# Designing a nanobody against a putative redox protein from Sphaerochaeta

The target is a putative redox protein from Sphaerochaeta, annotated as a regulator of disulfide bond formation. Its sequence here may be a single domain.

Target sequence: MLEIDARGLSCPQPVIETKKVLDRKIEKVTVLVDNQAAYENVTRYAKAAKYEVAAEKDGDSWSLVLTKA

Starting binder, a 125-residue nanobody: DVQLVESGGGLVQPGGSLRLSCAASGRTSLIKLIGWFRQAPGKEREFVVAITSGGRIHDAVSLEGRFTISRDNAKNTVYLQINSLRPEDTAVYYCASSPISTSLDIDLLPLMSYWGQGTLVTVSS

The predicted pose of the binder on its target:
């Protein structure tokens, strides 16, 4: 399974990097972010791109599992 | 922004060795993945080898270990050691970096955000 570590990145960088992967039509990818704005913006972008989002928060980080609907 | 400057290219004979350098400057905290690509005349740019900030290395299987990456964190410099040079290794070699790291089991070319201008390696007798 593909995993992208975008922790330490501020907006808009986590969404930019997520877009690069979703544009390749990857079936399933995990994105790691470490701030609320990145969590919200990556989630919003992924849903608009027709991906289901399953989020799990672990401490100050989020693990966002994106699955192509 | 990240700036990458390659050096060390030149003319070499078959069977020789060459070490390329990639000096990074600017916002180096944005370098979570850095590596080498090459583009031979008339061909697409292809992956050679990369290293994550955590030290994990991935190289192209087709190159059979002749290309070794190393890193000097004190100098913010990454090196490519090229051994047993062959005419088909003639290419412009590019250093590239990404602000994200990944499991390294996918095509890394689309993930690169910063590129150097390249250094030419010519292998001929």
């Amino acid at each position: 399974m593909l995993e992208i570590d975008a922790r330490g990145l501020s907006c808009p960088q986590p969404v930019i990097e997520t877009k690069k992967v979703l544009d390749r039509k990857i079936e399933k990818v995990t994105v790691l972010v470490d701030n609320q704005a990145a969590y919200e913006n990556v989630t919003r972008y992924a849903k608009a791109a027709k991906y289901e989002v399953a989020a799990e928060k672990d401490g100050d980080s989020w693990s966002l599992v994106l699955t192509k609907a | 922004d990240v700036q990458l400057v390659e050096s060390g290219g030149g003319l070499v004979q078959p069977g020789g060795s060459l070490r390329l350098s990639c000096a990074a400057s600017g916002r180096t905290s944005l370098i979570k993945l850095i590596g080498w690509f090459r583009q031979a005349p008339g061909k697409e740019r292809e992956f050679v080898v990369a290293i994550t900030s955590g030290g994990r290395i991935h190289d192209a299987v087709s190159l059979e270990g002749r290309f070794t990456i190393s890193r000097d964190n004190a100098k913010n410099t990454v090196y490519l050691q090229i051994n047993s040079l062959r005419p088909e290794d003639t290419a412009v070699y590019y250093c590239a970096s990404s602000p994200i790291s990944t499991s390294l089991d996918i095509d890394l070319l689309p993930l690169m955000s910063y590129w150097g201008q390249g250094t030419l390696v010519t292998v001929s007798s």

Numbering runs sequentially along each chain, without an antibody scheme. The site joins the target's N-terminal stretch, including a strand from E3 to D5, to a helix bearing E17, K20, V21 and R24. The nanobody meets it mainly through its CDR3 loop, with help from CDR1. All structures and outcomes here are computed predictions, and none has been measured.

1. Is binding to the target preserved in the I100L/L111I candidate? No, it is predicted to be reduced. In the starting CDR3, I100 rests against target I4, D5, A6 and E17, while L111 only grazes the helix. The candidate has no reliable pose, so its contacts are unknown. Both replacements keep size and hydrophobicity but move a branch, suggesting that shape matters at one position or both.

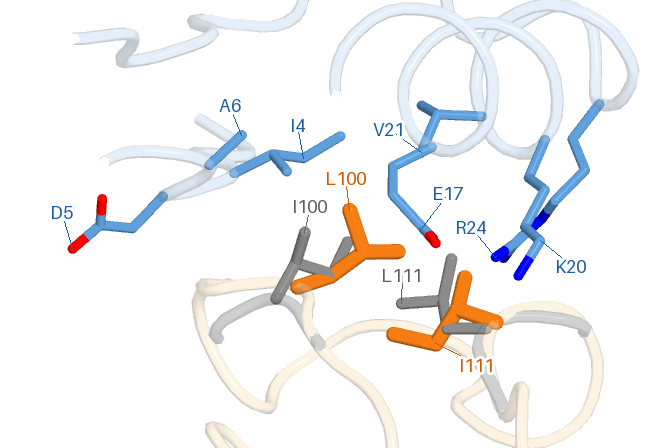
I100L/L111I is overlaid on the earlier pose, with old side chains gray, new ones orange, and target residues, including I4, E17 and V21, blue. Throughout, dashed lines are the polar contacts of just the one model drawn; the description keeps to bonds found in a majority of the models.

2. What's the verdict on S103R/L111K? Unfavourable, with weaker predicted binding than the start. In CDR3, S103 lies loosely beside target M1, L2 and E3, and L111 beside the helix. The candidate cannot be placed with confidence. Target K20 and R24 might repel the new lysine, but the arginine could also be responsible.

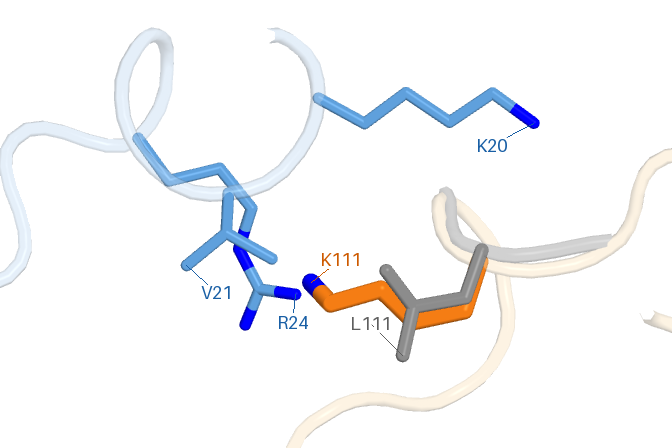
L111K is laid onto the earlier pose beside target K20, V21 and R24.

3. Assume I106M/S113A is introduced. Is binding predicted to drop? Yes, it is. In the starting CDR3, I106 leans on target L2 and S113 hydrogen-bonds to target K20. Methionine is more flexible than isoleucine, and alanine lacks serine's hydroxyl. Either could hurt, and there is no dependable pose to consult.

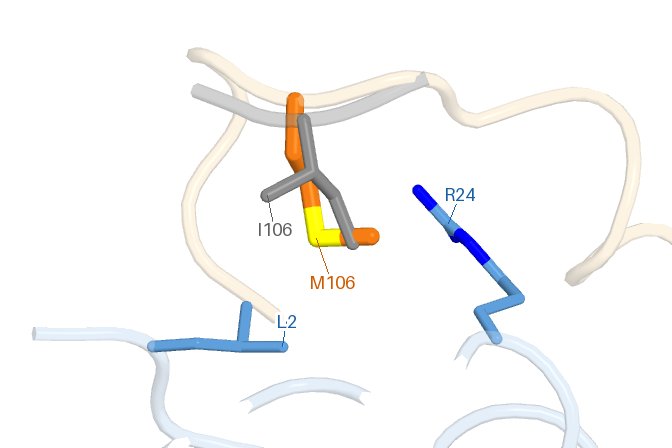
I106M is shown on the earlier pose with target L2 and R24.

4. Does T102R/M112H cost us anything in binding? Yes, some predicted binding is lost. In CDR3, T102 hydrogen-bonds to the backbone of target E3, and M112 brushes target K20. A long arginine might struggle to reproduce threonine's close-range bond, but the new arrangement is uncertain and histidine's share is unknown.

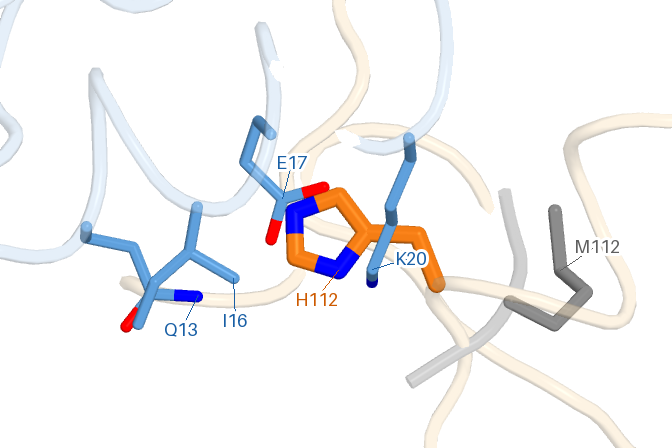
M112H is overlaid on the earlier pose near target Q13, I16, E17 and K20.

5. Does binding survive M112V/S113Y? Not fully, as it is predicted to weaken. Both CDR3 residues originally meet target K20, M112 glancingly and S113 through a hydrogen bond. Tyrosine keeps a hydroxyl but holds it much farther out, while valine shortens its neighbour's reach. No trustworthy pose shows whether either disturbs the fit against the helix.

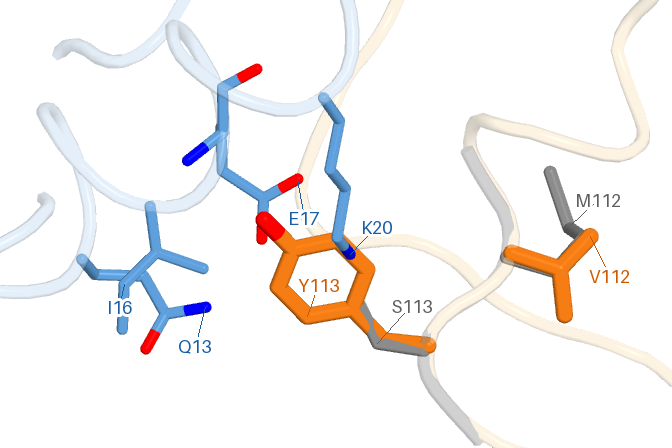
M112V/S113Y appears on the earlier pose with target Q13, I16, E17 and K20.

6. What's the verdict on I100F? Unfavourable, as modelled binding weakens. This lone replacement affects the CDR3 residue lodged between the target's strand and E17 on its helix. The candidate's contacts are unresolved, but a rigid ring may be too bulky there. Hydrophobicity alone does not seem to be enough.

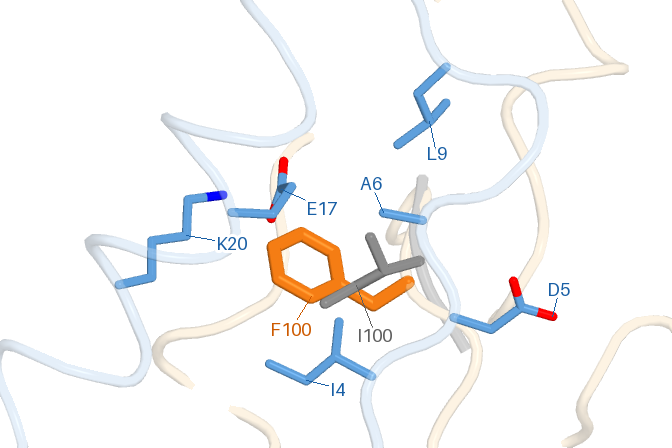
I100F is laid onto the earlier pose among target I4, D5, A6, L9, E17 and K20.

7. Suppose I100R is introduced. Is binding expected to fall? Yes, a fall is predicted. Target D5 and E17 border the original isoleucine and might seem inviting to arginine, yet no convincing pose emerges. Fitting a long, charged side chain beside target I4 and A6 may cost more than a salt bridge could repay.

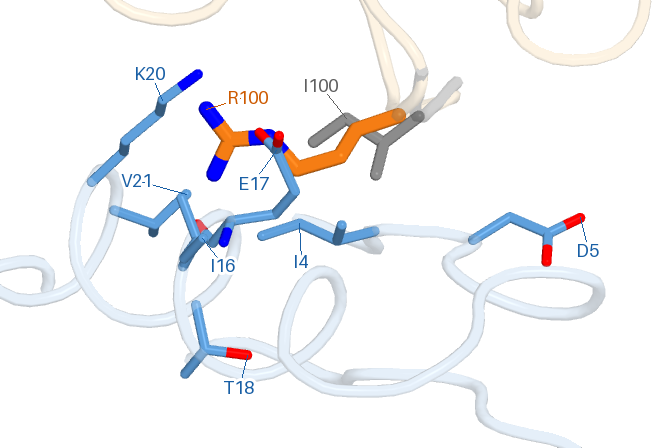
I100R is shown on the earlier pose with target residues including I4, D5, E17 and K20.

8. Does S98T cost us anything? No, predicted binding holds about level. S98 in CDR3 scarcely reaches target E17, and threonine finds no lasting partner, although binder S101 gains packing against target E3. A position this peripheral apparently has room for an extra methyl group. The replacement is not kept.

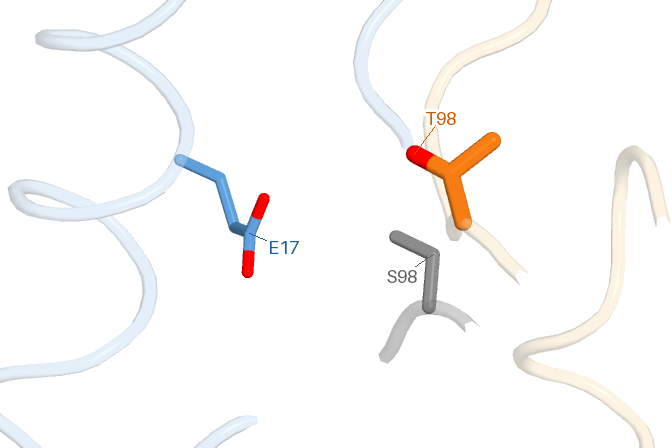
S98T is shown beside target E17.

9. Is binding preserved with L30R? Yes, it is predicted to be essentially preserved. L30 in CDR1 only skims target L9, so there may be little to lose. The candidate's placement is uncertain, however, making this weak evidence that arginine fits. The start remains the best design so far.

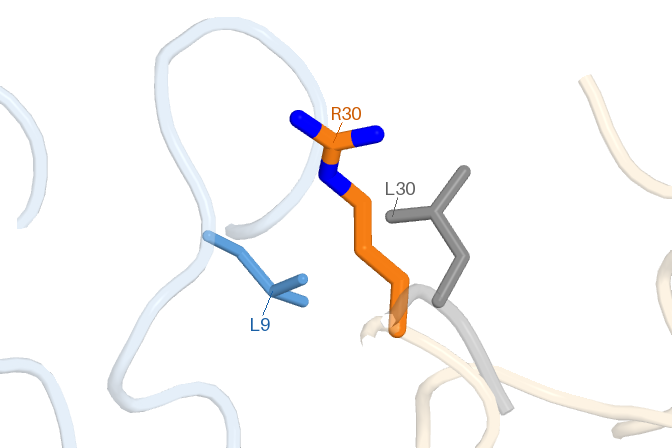
L30R is overlaid on the earlier pose beside target L9.

10. What's the verdict on T102N/S103I? Favourable: predicted binding improves greatly. In CDR3, T102 hydrogen-bonds to the backbone of target E3, whereas N102 bonds to that of M1. S103 makes only slight contact, and I103 makes no steady one. Elsewhere, binder L30 gains packing on target G8, P99 gains packing on target I4, and S101 gains a hydrogen bond to target E3. Binder I100 leaves target I4, and D107 loses its backbone bond to target R24. Asparagine's longer reach may help the loop settle differently, though neither replacement can take sole credit. Both are carried forward.

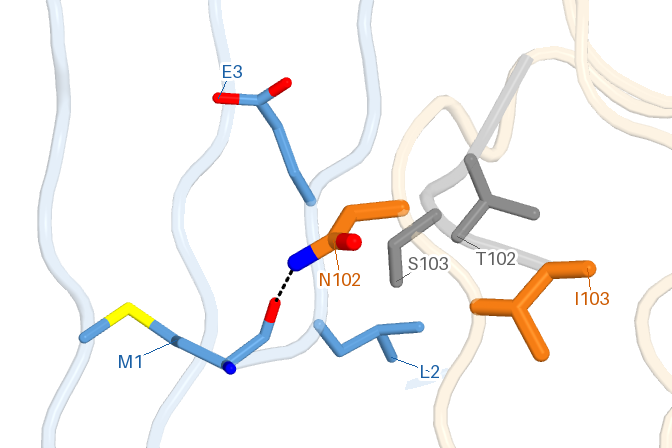
T102N/S103I is shown with target M1, L2 and E3.

11. Assume K32S/P110N is added to this design. Is binding predicted to drop? Yes, and steeply. K32 in CDR1 forms a salt bridge with target D5, and P110 in CDR3 sits against target R24. Serine cannot supply the charge, and asparagine lacks proline's loop-stiffening ring. Either loss could matter, and the candidate has no reliable pose.

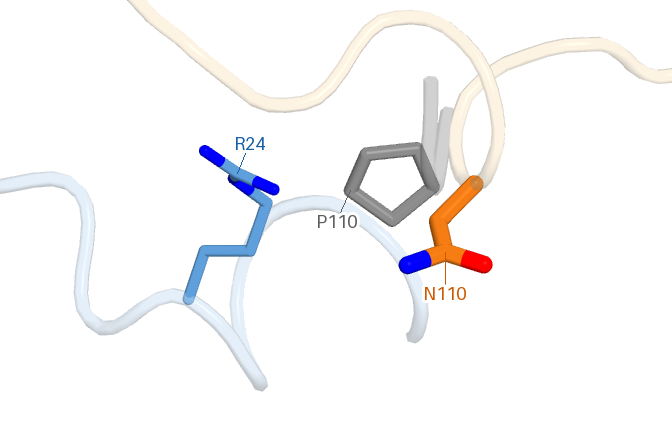
P110N is shown beside target R24.

12. Does S101T cost us anything? No, it gains predicted binding. Like serine, threonine at this CDR3 position pairs backbone to backbone with target E3 and hydrogen-bonds to it further, though a separate serine bond to the E3 backbone is no longer seen. Threonine adds packing against target D5. Binder I100 now meets target L2, and N102 also bonds to the backbone of target E3. The branched side chain favours extended backbones, which may steady the pairing. S101T joins T102N/S103I in the best design so far.

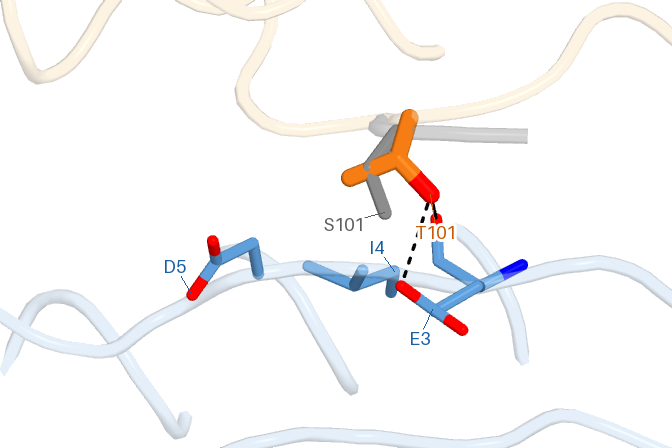
S101T is shown along target E3, I4 and D5.

13. Is binding preserved in the L30R/S113Y candidate? No, it is predicted to be sharply reduced. In the best design so far, binder L30 nestles against target G8 and L9, and S113 hydrogen-bonds to target E17 and K20. The earlier neutral result for L30R may not apply now that leucine is more engaged, and tyrosine may crowd the helix. With the pose unresolved, both remain suspects.

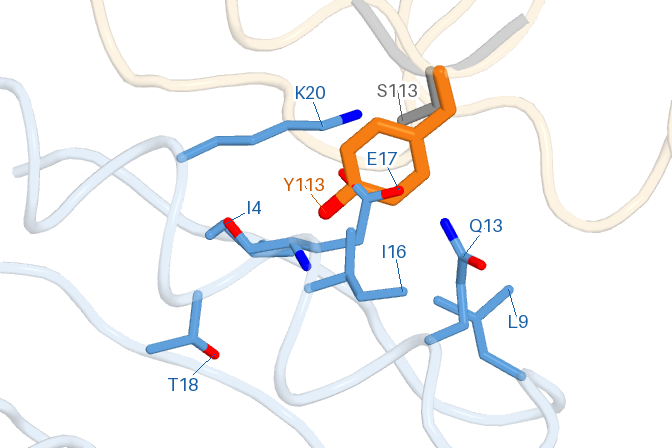
S113Y is laid onto the earlier pose near target residues including Q13, E17 and K20.

14. What's the verdict on S113E? Unfavourable, with far weaker predicted binding. Serine's small hydroxyl can both donate and accept hydrogen bonds, which suits the target's oppositely charged E17 and K20. Glutamate might attract the lysine, but it is longer and could be repelled by E17. This is an inference, since the new contacts cannot be established.

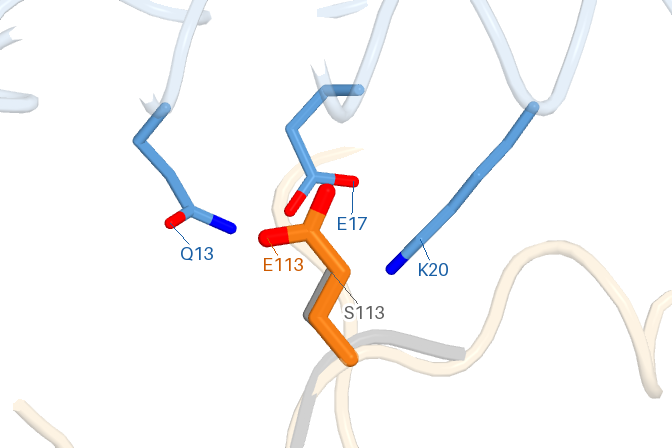
S113E appears on the earlier pose with target Q13, E17 and K20.

15. Suppose N102G/L111I is introduced. Is binding expected to fall? Yes, a large fall is predicted. Glycine gives up asparagine's bonds to the backbone of target M1 and E3 and merely brushes L2. Binder L111 by now packs against target K20, V21 and R24, whereas isoleucine only grazes E17 and K20. Binder R27 gains packing on target G8, but L30 loses it, P99 leaves target I4, and T101 loses a hydrogen bond to target E3. The interface seems to loosen at both strand and helix, and either replacement may contribute.

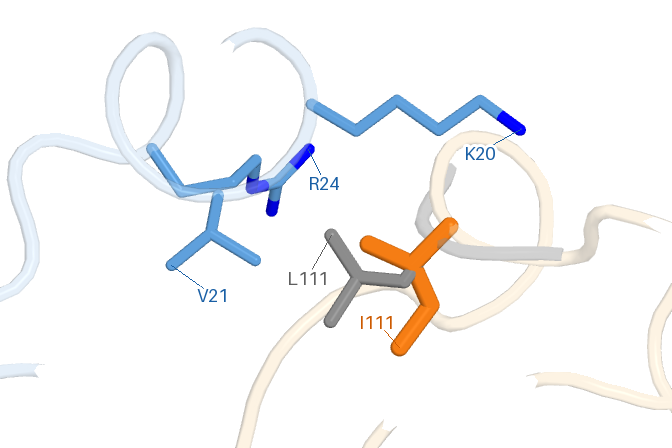
L111I is shown with target K20, V21 and R24.

16. Does L111D cost us anything? Yes, much of the predicted binding is lost. Target K20 and R24 make this patch look suited to an acid, but their long hydrocarbon stems, together with V21, can offer leucine a greasy surface. Short, charged aspartate probably cannot cover it, although no dependable pose confirms this.

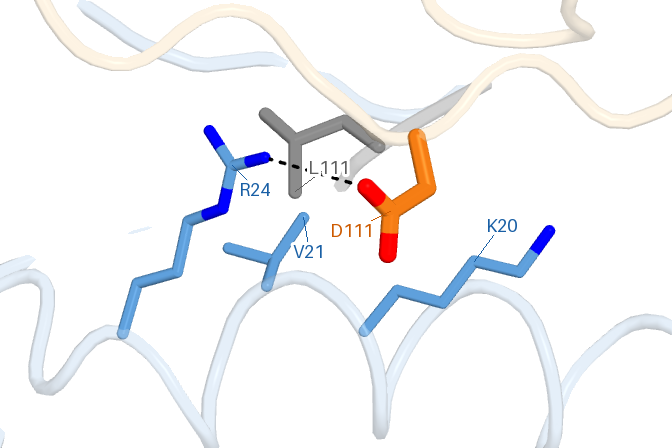
L111D is overlaid on the earlier pose beside target K20, V21 and R24.

17. Is binding preserved with N102A? No, it is predicted to be greatly reduced. Alanine stays near target M1, L2 and E3 but hardly engages them, and asparagine's hydrogen bonds to their backbone are gone. Binder I106 also loses its hold on target L2. This candidate isolates position 102 and suggests that its amide helps anchor the surrounding loop.

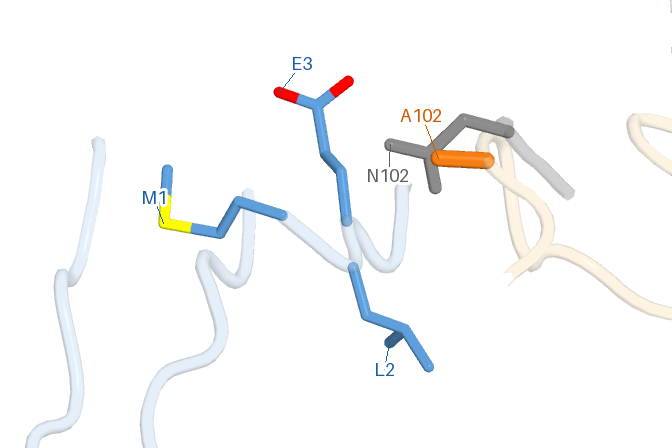
N102A is shown with target M1, L2 and E3.

18. What's the verdict on I100Y? Unfavourable, with much weaker modelled binding. Binder I100 rests on target L2 in the best design so far, and the tyrosine candidate cannot be placed reliably. As with phenylalanine and arginine in the starting design, a larger side chain may not fit where the loop runs close to the target.

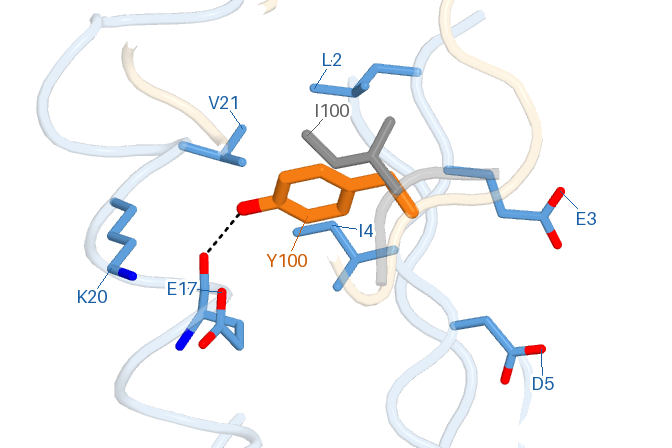
I100Y is laid onto the earlier pose among target residues including L2, I4, E17 and V21.

The best design overall is candidate 12, which carries S101T/T102N/S103I. It is predicted to bind far better than the start, and its interface is modelled with moderate confidence.

Final sequence: DVQLVESGGGLVQPGGSLRLSCAASGRTSLIKLIGWFRQAPGKEREFVVAITSGGRIHDAVSLEGRFTISRDNAKNTVYLQINSLRPEDTAVYYCASSPITNILDIDLLPLMSYWGQGTLVTVSS

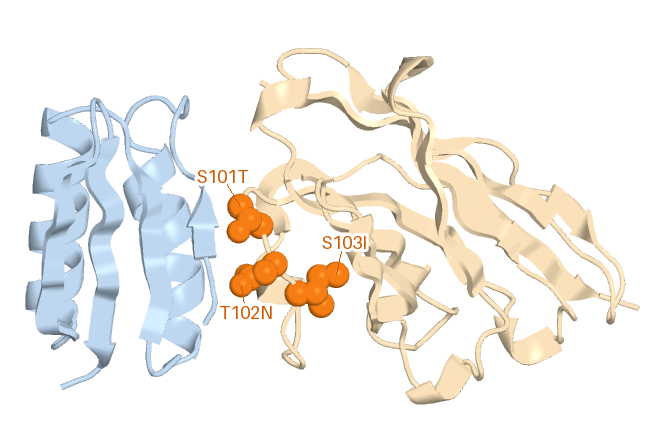
The whole final complex shows the target in pale blue and the binder in pale orange, with the S101T/T102N/S103I side chains as orange spheres.

What does this target want from a binder? Along its N-terminal strand, the predictions favour a CDR3 that hydrogen-bonds to the backbone. Binder P99 and T101 pair with target D5 and E3, while N102 reaches the backbone of target M1 and E3. Single replacements support threonine over serine at 101 and asparagine over alanine at 102. Nearby, the binder's aliphatic I100, L104 and I106 gather around target L2. Binder I103 has no demonstrated role of its own.

At the helix, the predictions favour leucine at binder position 111, against target K20, V21 and R24, and a small, neutral hydroxyl at 113, between target E17 and K20. Binder P110 on target R24, K32 on target D5 and L30 on target G8 and L9 also look worth keeping, though the losses there come from paired replacements.

The predictions argue against aromatic residues or arginine at binder position 100, removing the amide at 102, and acids at 111 or 113. Where a single replacement offers a charge opposite to a nearby target residue, predicted binding falls, so close fit and well-placed hydrogen bonds appear the better guide on this surface.